# Minibinder substitutions against 5-formyltetrahydrofolate cyclo-ligase

The target is 5-formyltetrahydrofolate cyclo-ligase from Entomoplasmataceae.

Target sequence: MSNKNQIREKFLKTRSFLSKSYKEEVNKIIERKVNHYIDRYNLEKYAIYLSTENEPNTLNIIETSLKKGIEVYVPLIIEDNKMEFKKITNLETDLEQNKVLNILQPKSTCSTLENGNYINTMFIPLVAFDKQLNRVGMGKGFYDRWLNENDYIGYKIGLSASTQLSNESIDADEFDVKFDNVITEKEIYVPFVEEEQEFDYDVTYSVFNDETIVG

Starting binder sequence: MSPRRRRNRALLREVHRLLFSTPPSARSDKEYAFAERVLTELDYRDLLVVVRRDRAEAEREAAR

Co-folded model of the target and the binder:
Amino acid sequence: MSNKNQIREKFLKTRSFLSKSYKEEVNKIIERKVNHYIDRYNLEKYAIYLSTENEPNTLNIIETSLKKGIEVYVPLIIEDNKMEFKKITNLETDLEQNKVLNILQPKSTCSTLENGNYINTMFIPLVAFDKQLNRVGMGKGFYDRWLNENDYIGYKIGLSASTQLSNESIDADEFDVKFDNVITEKEIYVPFVEEEQEFDYDVTYSVFNDETIVG
Amino acid sequence: MSPRRRRNRALLREVHRLLFSTPPSARSDKEYAFAERVLTELDYRDLLVVVRRDRAEAEREAAR
């Protein structure tokens, strides 16, 4: 059994034992932090998940954003276990229940996000994360596949109760994608930054890519 | 990952570091110019607004 599978099982159990009152307090704090982020960084569009009972609640965040005219994209699982993002404008009319996965999802008639890099911020659910911002999800690989298939370069933010921090390092696979930060009710976790690495702003921007001419 | 994708990710990662890890008043003119160039080239207009607003506010604070 892989390290990721062992960590997933542990933190699914941890999450299942969180009391209703604790989850309500976590949700209130994370909602405040996320709404502040959206306002501070002037987000006019973003992608976010539709929360289950054991994930930080996103429905109030989405409702607030929609009232402000912000474009919100939410995941839809389609054939071959692929994920795409759909634009929603109204939580009451644009959502339905996925009976197989037992999750809320957007109606298939909603507009599809065609260019993944049109959005520069994505809020991603997790089961566990570590201090290097590796992530463990439900094990289906939807986000890792989507991020890789779209060559996503935008900002990836995990939302989680602080209980989901693993002290045990997560063994990431070659194609696993890290978060850029994780927001919890206690702290915002950022990547470890090597201080001796100085960015040369004049030179780096002009570097030719090593990409060969193909098709 | 292609070299161009790797380059763009590295450039955007540095812009993110500037925006999310440093205060507006501590950023140099060179850092602001870099962020504006990257965000313009990648067509991240909402973040470009933030960079320009932060720069203007930092200039007003310095003028007091």
């Amino acid at each position: 059994m892989s390290n990721k599978n062992q960590i997933r099982e542990k933190f699914l159990k941890t999450r299942s034992f969180l009391s209703k009152s604790y989850k309500e307090e976590v949700n209130k704090i994370i909602e405040r932090k996320v709404n502040h982020y959206i306002d501070r960084y002037n987000l006019e569009k973003y992608a976010i998940y539709l929360s289950t009972e054991n994930e930080p609640n996103t429905l109030n965040i989405i409702e607030t954003s929609l009232k402000k005219g912000i474009e919100v994209y939410v995941p839809l699982i389609i054939e071959d276990n692929k994920m795409e993002f759909k634009k929603i404008t109204n939580l009451e009319t644009d959502l339905e229940q996925n009976k197989v996965l037992n999750i809320l999802q957007p109606k298939s008639t909603c507009s599809t996000l065609e260019n993944g890099n049109y959005i520069n911020t994505m809020f991603i659910p997790l089961v566990a994360f570590d201090k290097q911002l590796n992530r463990v999800g439900m094990g289906k690989g939807f986000y890792d596949r989507w991020l890789n298939e779209n060559d996503y370069i935008g900002y990836k933010i995990g939302l989680s109760a602080s209980t989901q921090l693993s002290n045990e390092s997560i063994d990431a696979d070659e194609f696993d994608v890290k978060f850029d930060n994780v927001i919890t009710e206690k702290e915002i976790y950022v990547p470890f930054v090597e201080e001796e690495q100085e960015f040369d702003y004049d030179v780096t921007y002009s570097v030719f890519n090593d990409e060969t001419i193909v098709g | 990952m292609s070299p161009r994708r790797r380059r763009n990710r590295a450039l955007l990662r540095e812009v993110h570091r500037l925006l999310f890890s440093t205060p507006p008043s501590a950023r140099s003119d060179k850092e602001y110019a870099f962020a504006e160039r990257v965000l313009t080239e990648l067509d991240y207009r909402d973040l470009l607004v933030v960079v320009r607003r932060d720069r203007a506010e930092a200039e007003r604070e310095a003028a007091r």

All structures and outcomes here are computed, not measured in an experiment.

## Round 1: Leu12Lys

Leu12, in the binder's first helix, rests against target Ile153. Which direction does binding move with Leu12Lys?

Prediction: Downward. The variant cannot be placed reliably on the target, plausibly because a charged side chain suits hydrophobic Ile153 poorly. Leu12 stays.

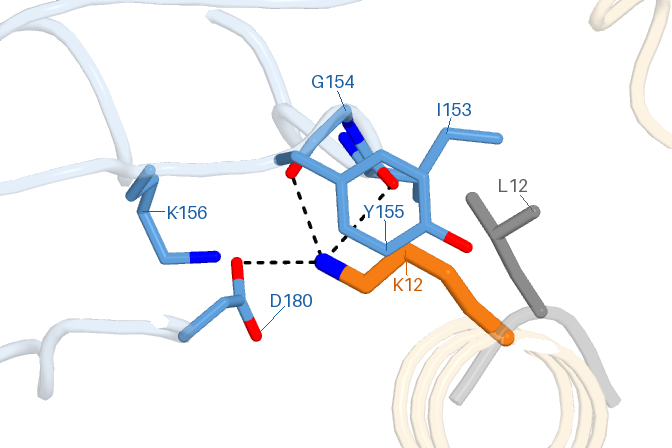
Leu12Lys near target Ile153 and Tyr155, with the old side chain gray, the new one orange and target residues blue. Only one of the repeated predictions is pictured each time, with dashes for its possible hydrogen bonds; a bond that most other predictions lack is treated as absent in the text.

## Round 2: Phe20Met

Phe20, in helix 1, lies against target Tyr37, Tyr41 and Tyr155. How would Phe20Met change the interaction?

Prediction: It likely wouldn't change it. Methionine keeps Tyr37 and Tyr41 but loses Tyr155, suggesting that a flexible hydrophobic chain can largely replace the ring. The starting design remains the running best.

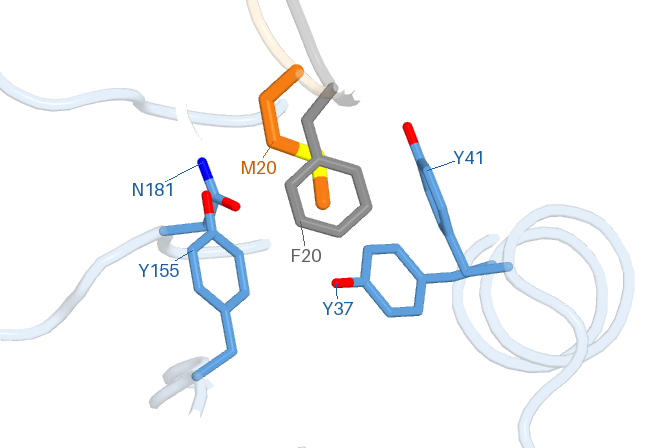
Phe20Met with target Tyr37, Tyr41 and Tyr155.

## Round 3: Arg37Ile and Glu41Gly

In binder helix 2, Arg37 meets target Tyr205, while Glu41 has no consistent partner. Is the Arg37Ile, Glu41Gly variant worse at binding than the running best?

Prediction: No, it is about equivalent. Isoleucine contacts target Tyr205 and Phe208, and glycine grazes Phe208. The added nonpolar contact may offset glycine's cost to helix stability. Neither substitution is kept.

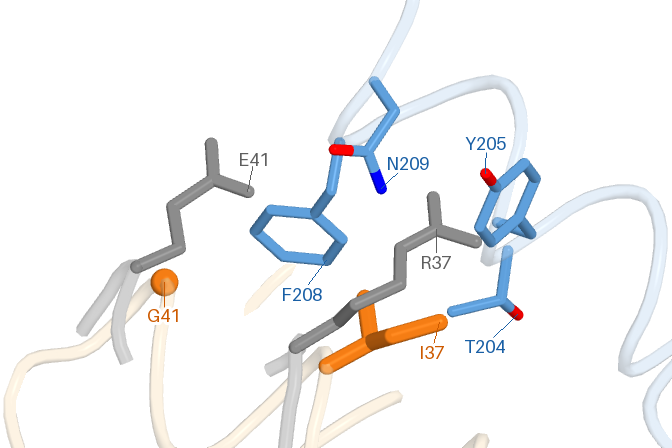
Arg37Ile and Glu41Gly with target Tyr205 and Phe208.

## Round 4: Asp46Gln

Asp46, in helix 3, touches target Glu44 and hydrogen-bonds to target Asn120. May I ask whether Asp46Gln is bad news for binding?

Prediction: Neither good nor bad. Glutamine only brushes target residues 42–45 and Asn120, but a new contact between binder Leu18 and target Tyr201 may compensate. Asp46 stays.

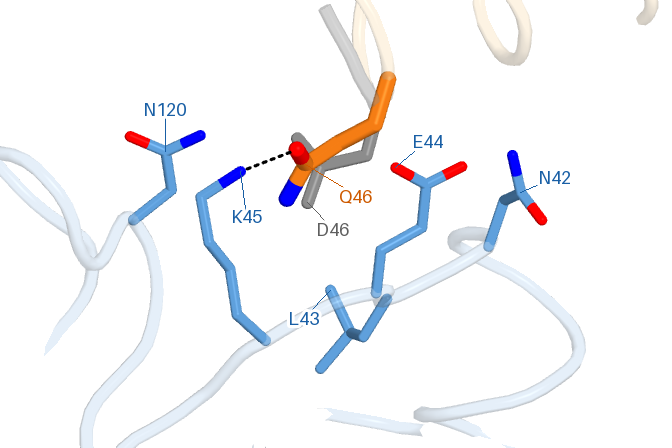
Asp46Gln with target Asn42, Glu44 and Asn120.

## Round 5: Leu11Ala and Phe20Met

In helix 1, Leu11 leans on target Phe199, and Phe20 on target Tyr37, Tyr41 and Tyr155. What is the verdict on Leu11Ala with Phe20Met: tighter, looser or the same binding?

Prediction: Tighter. Alanine skims target Thr204 and Phe208, methionine retains the tyrosine contacts, and binder Arg13 gains a salt bridge to target Asp180, although it also nears the target's positive Lys156.

Since Phe20Met alone is neutral, the gain probably depends on Leu11Ala, whose smaller side chain may let the helix settle better. Both substitutions carry forward.

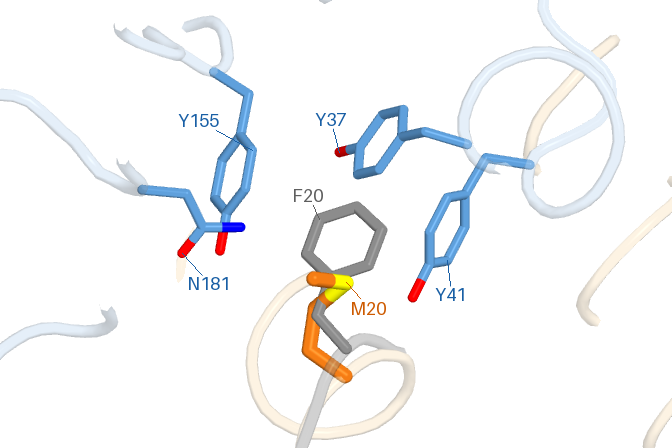
Phe20Met with target Tyr37, Tyr41, Tyr155 and Asn181.

## Round 6: Arg13Lys and Glu14Gln

In helix 1, Arg13 pairs with target Asp180 near Lys156. Binder Glu14 contacts target Phe199 and Tyr201, hydrogen-bonding to the latter. Do Arg13Lys and Glu14Gln leave binding better or worse than in the running best?

Prediction: Far worse. No dependable complex emerges, and both are dropped. Although conservative, these changes alter side-chain reach and charge, which could disrupt the salt bridge, the hydrogen bond or both.

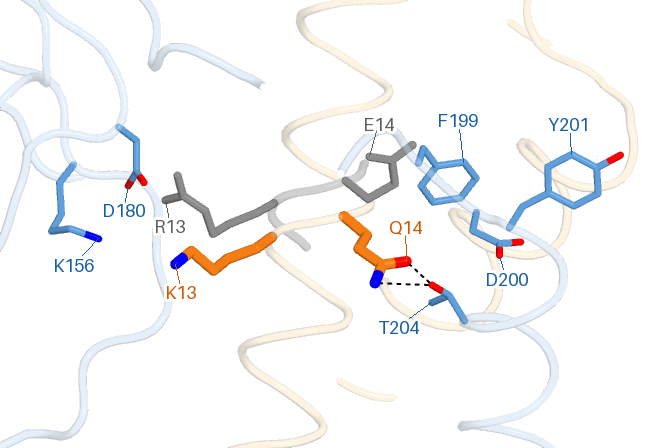
Arg13Lys and Glu14Gln with target Lys156, Asp180, Phe199 and Tyr201.

## Round 7: Ala11His and Arg37Ile

Binder Ala11 lightly touches target Thr204 and Phe208, and binder Arg37 meets target Tyr205. Which direction does binding move with Ala11His and Arg37Ile?

Prediction: Downward. The binder's placement becomes uncertain, and neither is kept. Arg37Ile is tolerated in round 3, so crowding by histidine is the likelier cause, though this pair does not isolate it.

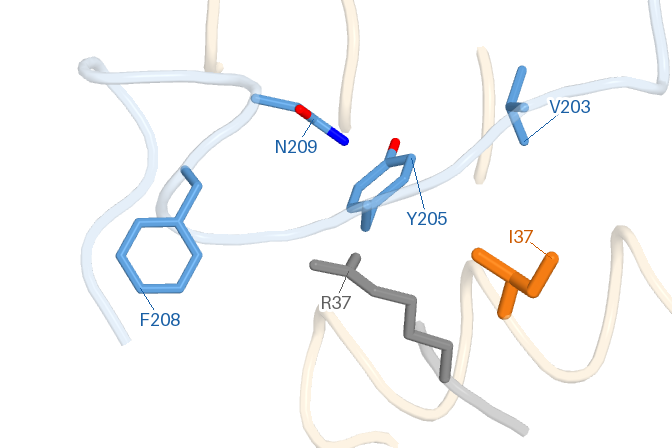
Arg37Ile with target Val203, Tyr205 and Phe208.

## Round 8: Phe34Trp and Tyr44Leu

Phe34, in helix 2, nestles against target Phe199, Tyr201 and Thr204. Tyr44, in a binder loop, touches target Asn120 and hydrogen-bonds to the backbone of target Asn117. How would Phe34Trp with Tyr44Leu change the interaction?

Prediction: It would weaken it greatly. No convincing bound arrangement is found. Tryptophan may be too bulky, and leucine's side chain cannot hydrogen-bond, so either could be responsible. Both are discarded.

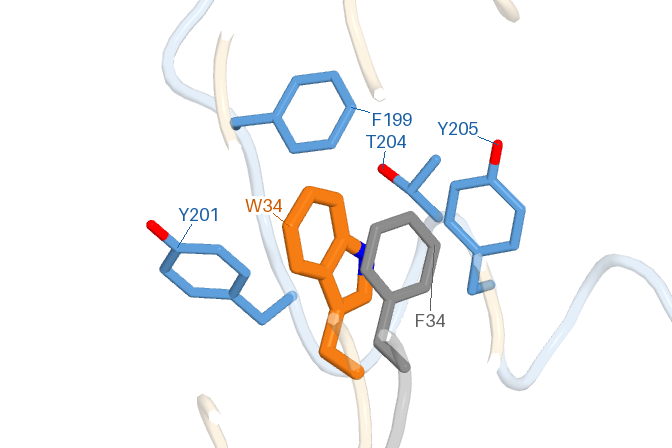
Phe34Trp with target Phe199, Tyr201, Thr204 and Tyr205.

## Round 9: Glu14Ala and Tyr44Gln

Binder Glu14 engages target Phe199 and Tyr201, while binder Tyr44 engages target Asn117 and Asn120. Is the Glu14Ala, Tyr44Gln variant worse at binding than the running best?

Prediction: Yes, much worse. It has no well-defined position on the target and is set aside. Removing both a carboxylate and an aromatic ring probably costs hydrogen bonds and packing, but the two effects cannot be separated.

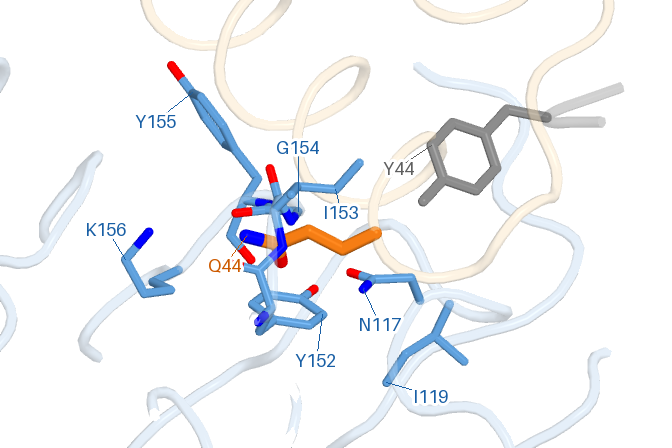
Tyr44Gln, overlaid on the earlier design's pose, with target Asn117, Ile153 and Tyr155.

## Round 10: Arg5Leu

Arg5, early in helix 1, lies against target Asp151. May I ask whether Arg5Leu is bad news for binding?

Prediction: No, it is very good news. Leucine keeps the Asp151 contact and adds target Ile153. Binder Leu12 gains packing and a backbone hydrogen bond with target Tyr155, though some contacts elsewhere lapse, including binder Tyr44's bond to target Asn117.

Arginine forms no salt bridge here in the round 5 design, so covering hydrophobic Ile153 probably outweighs losing the charge. Arg5Leu joins the running best.

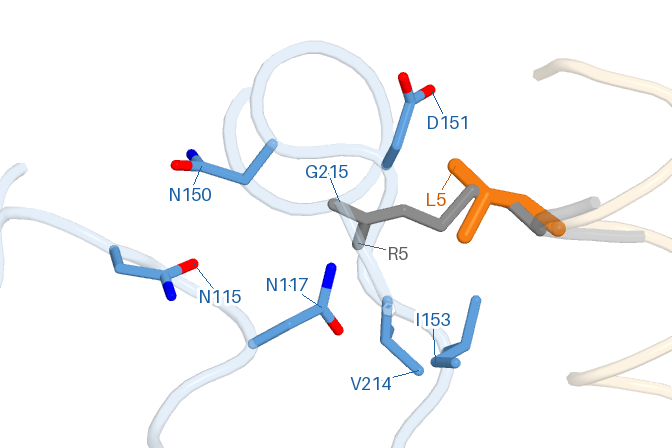
Arg5Leu with target Asp151 and Ile153.

## Round 11: Glu31His and Arg45Lys

Glu31, in helix 2, touches target Tyr201, while Arg45, in helix 3, has no regular target partner. What is the verdict on Glu31His with Arg45Lys: tighter, looser or the same?

Prediction: Much looser. Histidine still touches Tyr201 and lysine remains unpartnered, so local contacts do not explain the drop. Binder Met1 and Arg4 lose packing, which may contribute, although other contacts appear. Neither substitution is kept.

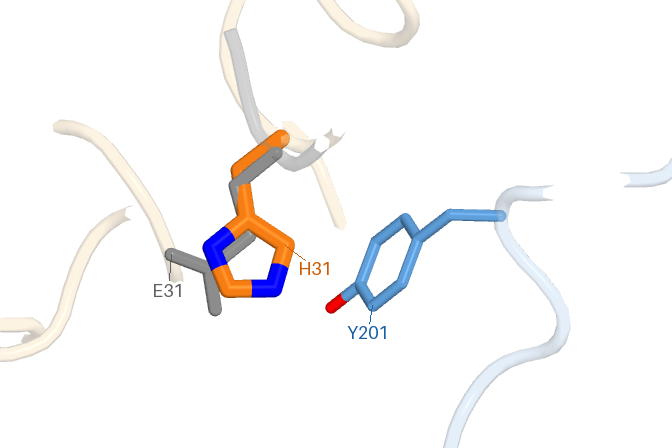
Glu31His with target Tyr201.

## Round 12: Arg4Lys and Glu31Leu

Arg4, in helix 1, rests on target Glu211, and binder Glu31 on target Tyr201. Do Arg4Lys and Glu31Leu leave binding better or worse than in the running best?

Prediction: Far worse. The complex cannot be modelled with confidence, and both are dropped. Rounds 11 and 12 each remove Glu31, hinting that its negative charge matters, but each also replaces an arginine.

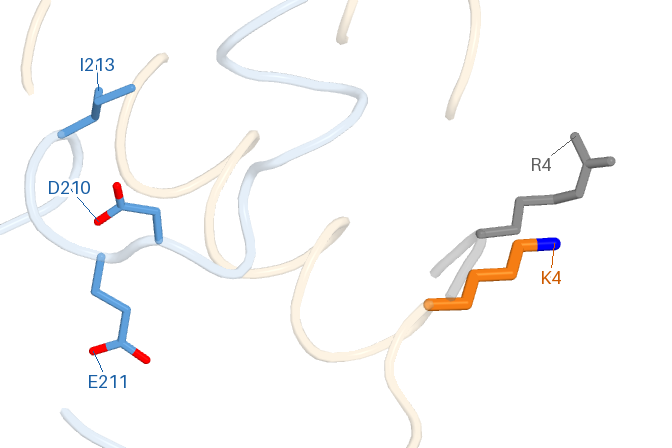
Arg4Lys with target Asp210, Glu211 and Ile213.

## Round 13: Glu14Lys and Leu42Tyr

Binder Glu14 lies against target Phe199 and hydrogen-bonds to Tyr201. Leu42, in helix 2, just reaches target Phe208. Which direction does binding move with Glu14Lys and Leu42Tyr?

Prediction: Steeply downward. No reliable fit is found, and the running best stands. Every pair that replaces Glu14 fares badly, making the charge reversal a suspect, though tyrosine's bulk could also contribute.

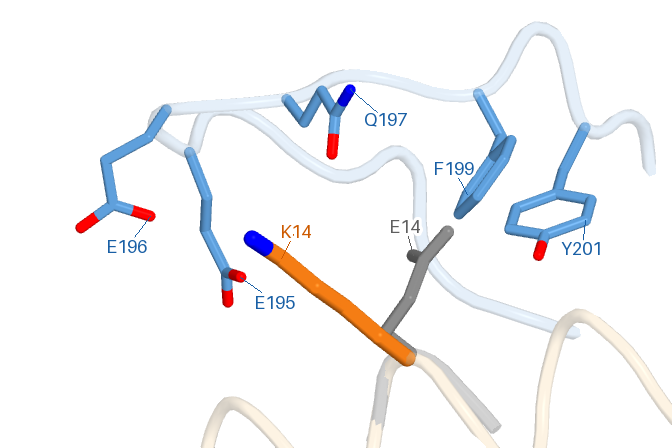
Glu14Lys with target Glu195, Glu196, Phe199 and Tyr201.

## Round 14: Asn8Tyr and Asp43Gly

Asn8, in helix 1, contacts target Phe208, while Asp43, in a binder loop, makes no lasting target contact. How would Asn8Tyr with Asp43Gly change the interaction?

Prediction: It would strengthen it. The new tyrosine lies against target Tyr205 and hydrogen-bonds to its backbone. Around the glycine, binder Leu42 regains target Ile153, and binder Tyr44 regains its bond to target Asn117.

The ring may add buried surface while glycine lets the loop adjust, but neither is tested alone. Both carry forward.

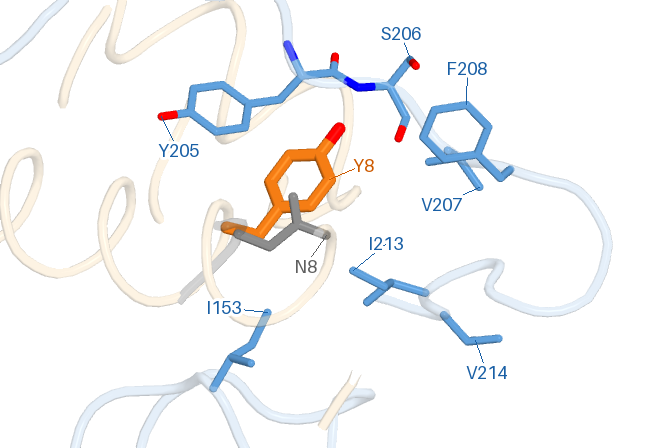
Asn8Tyr with target Ile153, Tyr205 and Phe208.

## Round 15: Asp46Ser

Binder Asp46 now touches target Leu43 and Glu44, with hydrogen bonds to target Asn42, Asn120 and the Glu44 backbone. Is the Asp46Ser variant worse at binding than the running best?

Prediction: Yes, it is worse. Serine bonds to Asn42 and Glu44 but loses Asn120. The binder shifts, and its Arg7 and Tyr8 lose packing against target Tyr205.

Glutamine loses the Asn120 bond without penalty in round 4, on an earlier design, so the shift may matter more than that bond. Asp46 stays.

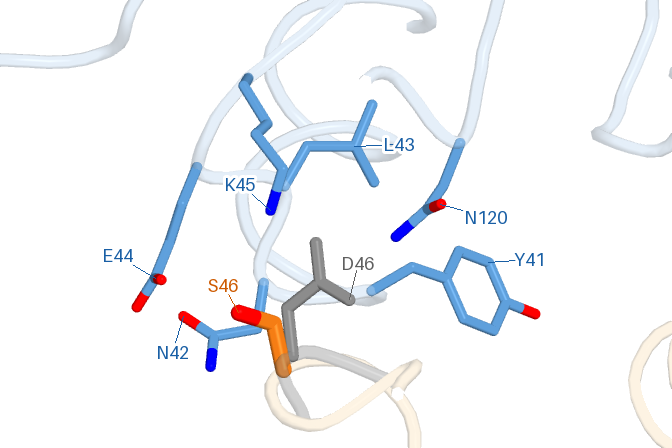
Asp46Ser with target Asn42, Leu43, Glu44 and Asn120.

## The overall best: Arg5Leu, Asn8Tyr, Leu11Ala, Phe20Met and Asp43Gly

The round 14 variant ranks highest, with a confidently modelled interface and far better predicted binding than the start.

Final binder sequence: MSPRLRRYRAALREVHRLLMSTPPSARSDKEYAFAERVLTELGYRDLLVVVRRDRAEAEREAAR

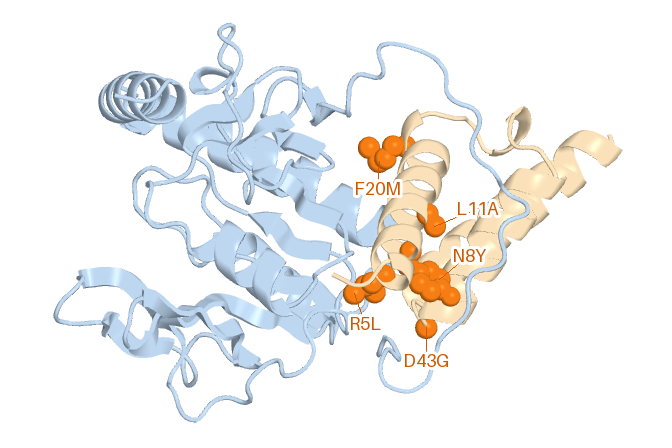
The final complex, with the target pale blue, the binder pale orange and side chains that differ from the start as orange spheres.

## What this target wants from a binder

The predictions favor hydrophobic side chains around target Ile153, with single substitutions supporting leucine at binder positions 5 and 12. Position 20 accepts phenylalanine or methionine against target Tyr41.

Along the target's aromatic loop, from Phe199 to Phe208, they favor a small residue at binder position 11 and retention of Glu14, Glu31 and Phe34, although evidence for those three comes only from paired changes. Binder Tyr8 is favored together with Gly43.

The best model also keeps polar links from binder Arg4, Arg13, Tyr44 and Asp46 to target Glu211, Asp180, Asn117 and Asn120, respectively. The predictions argue against lysine at binder position 12 and serine at 46 and, less directly, against extra bulk at 11 or 34 and any loss of the glutamate at 14.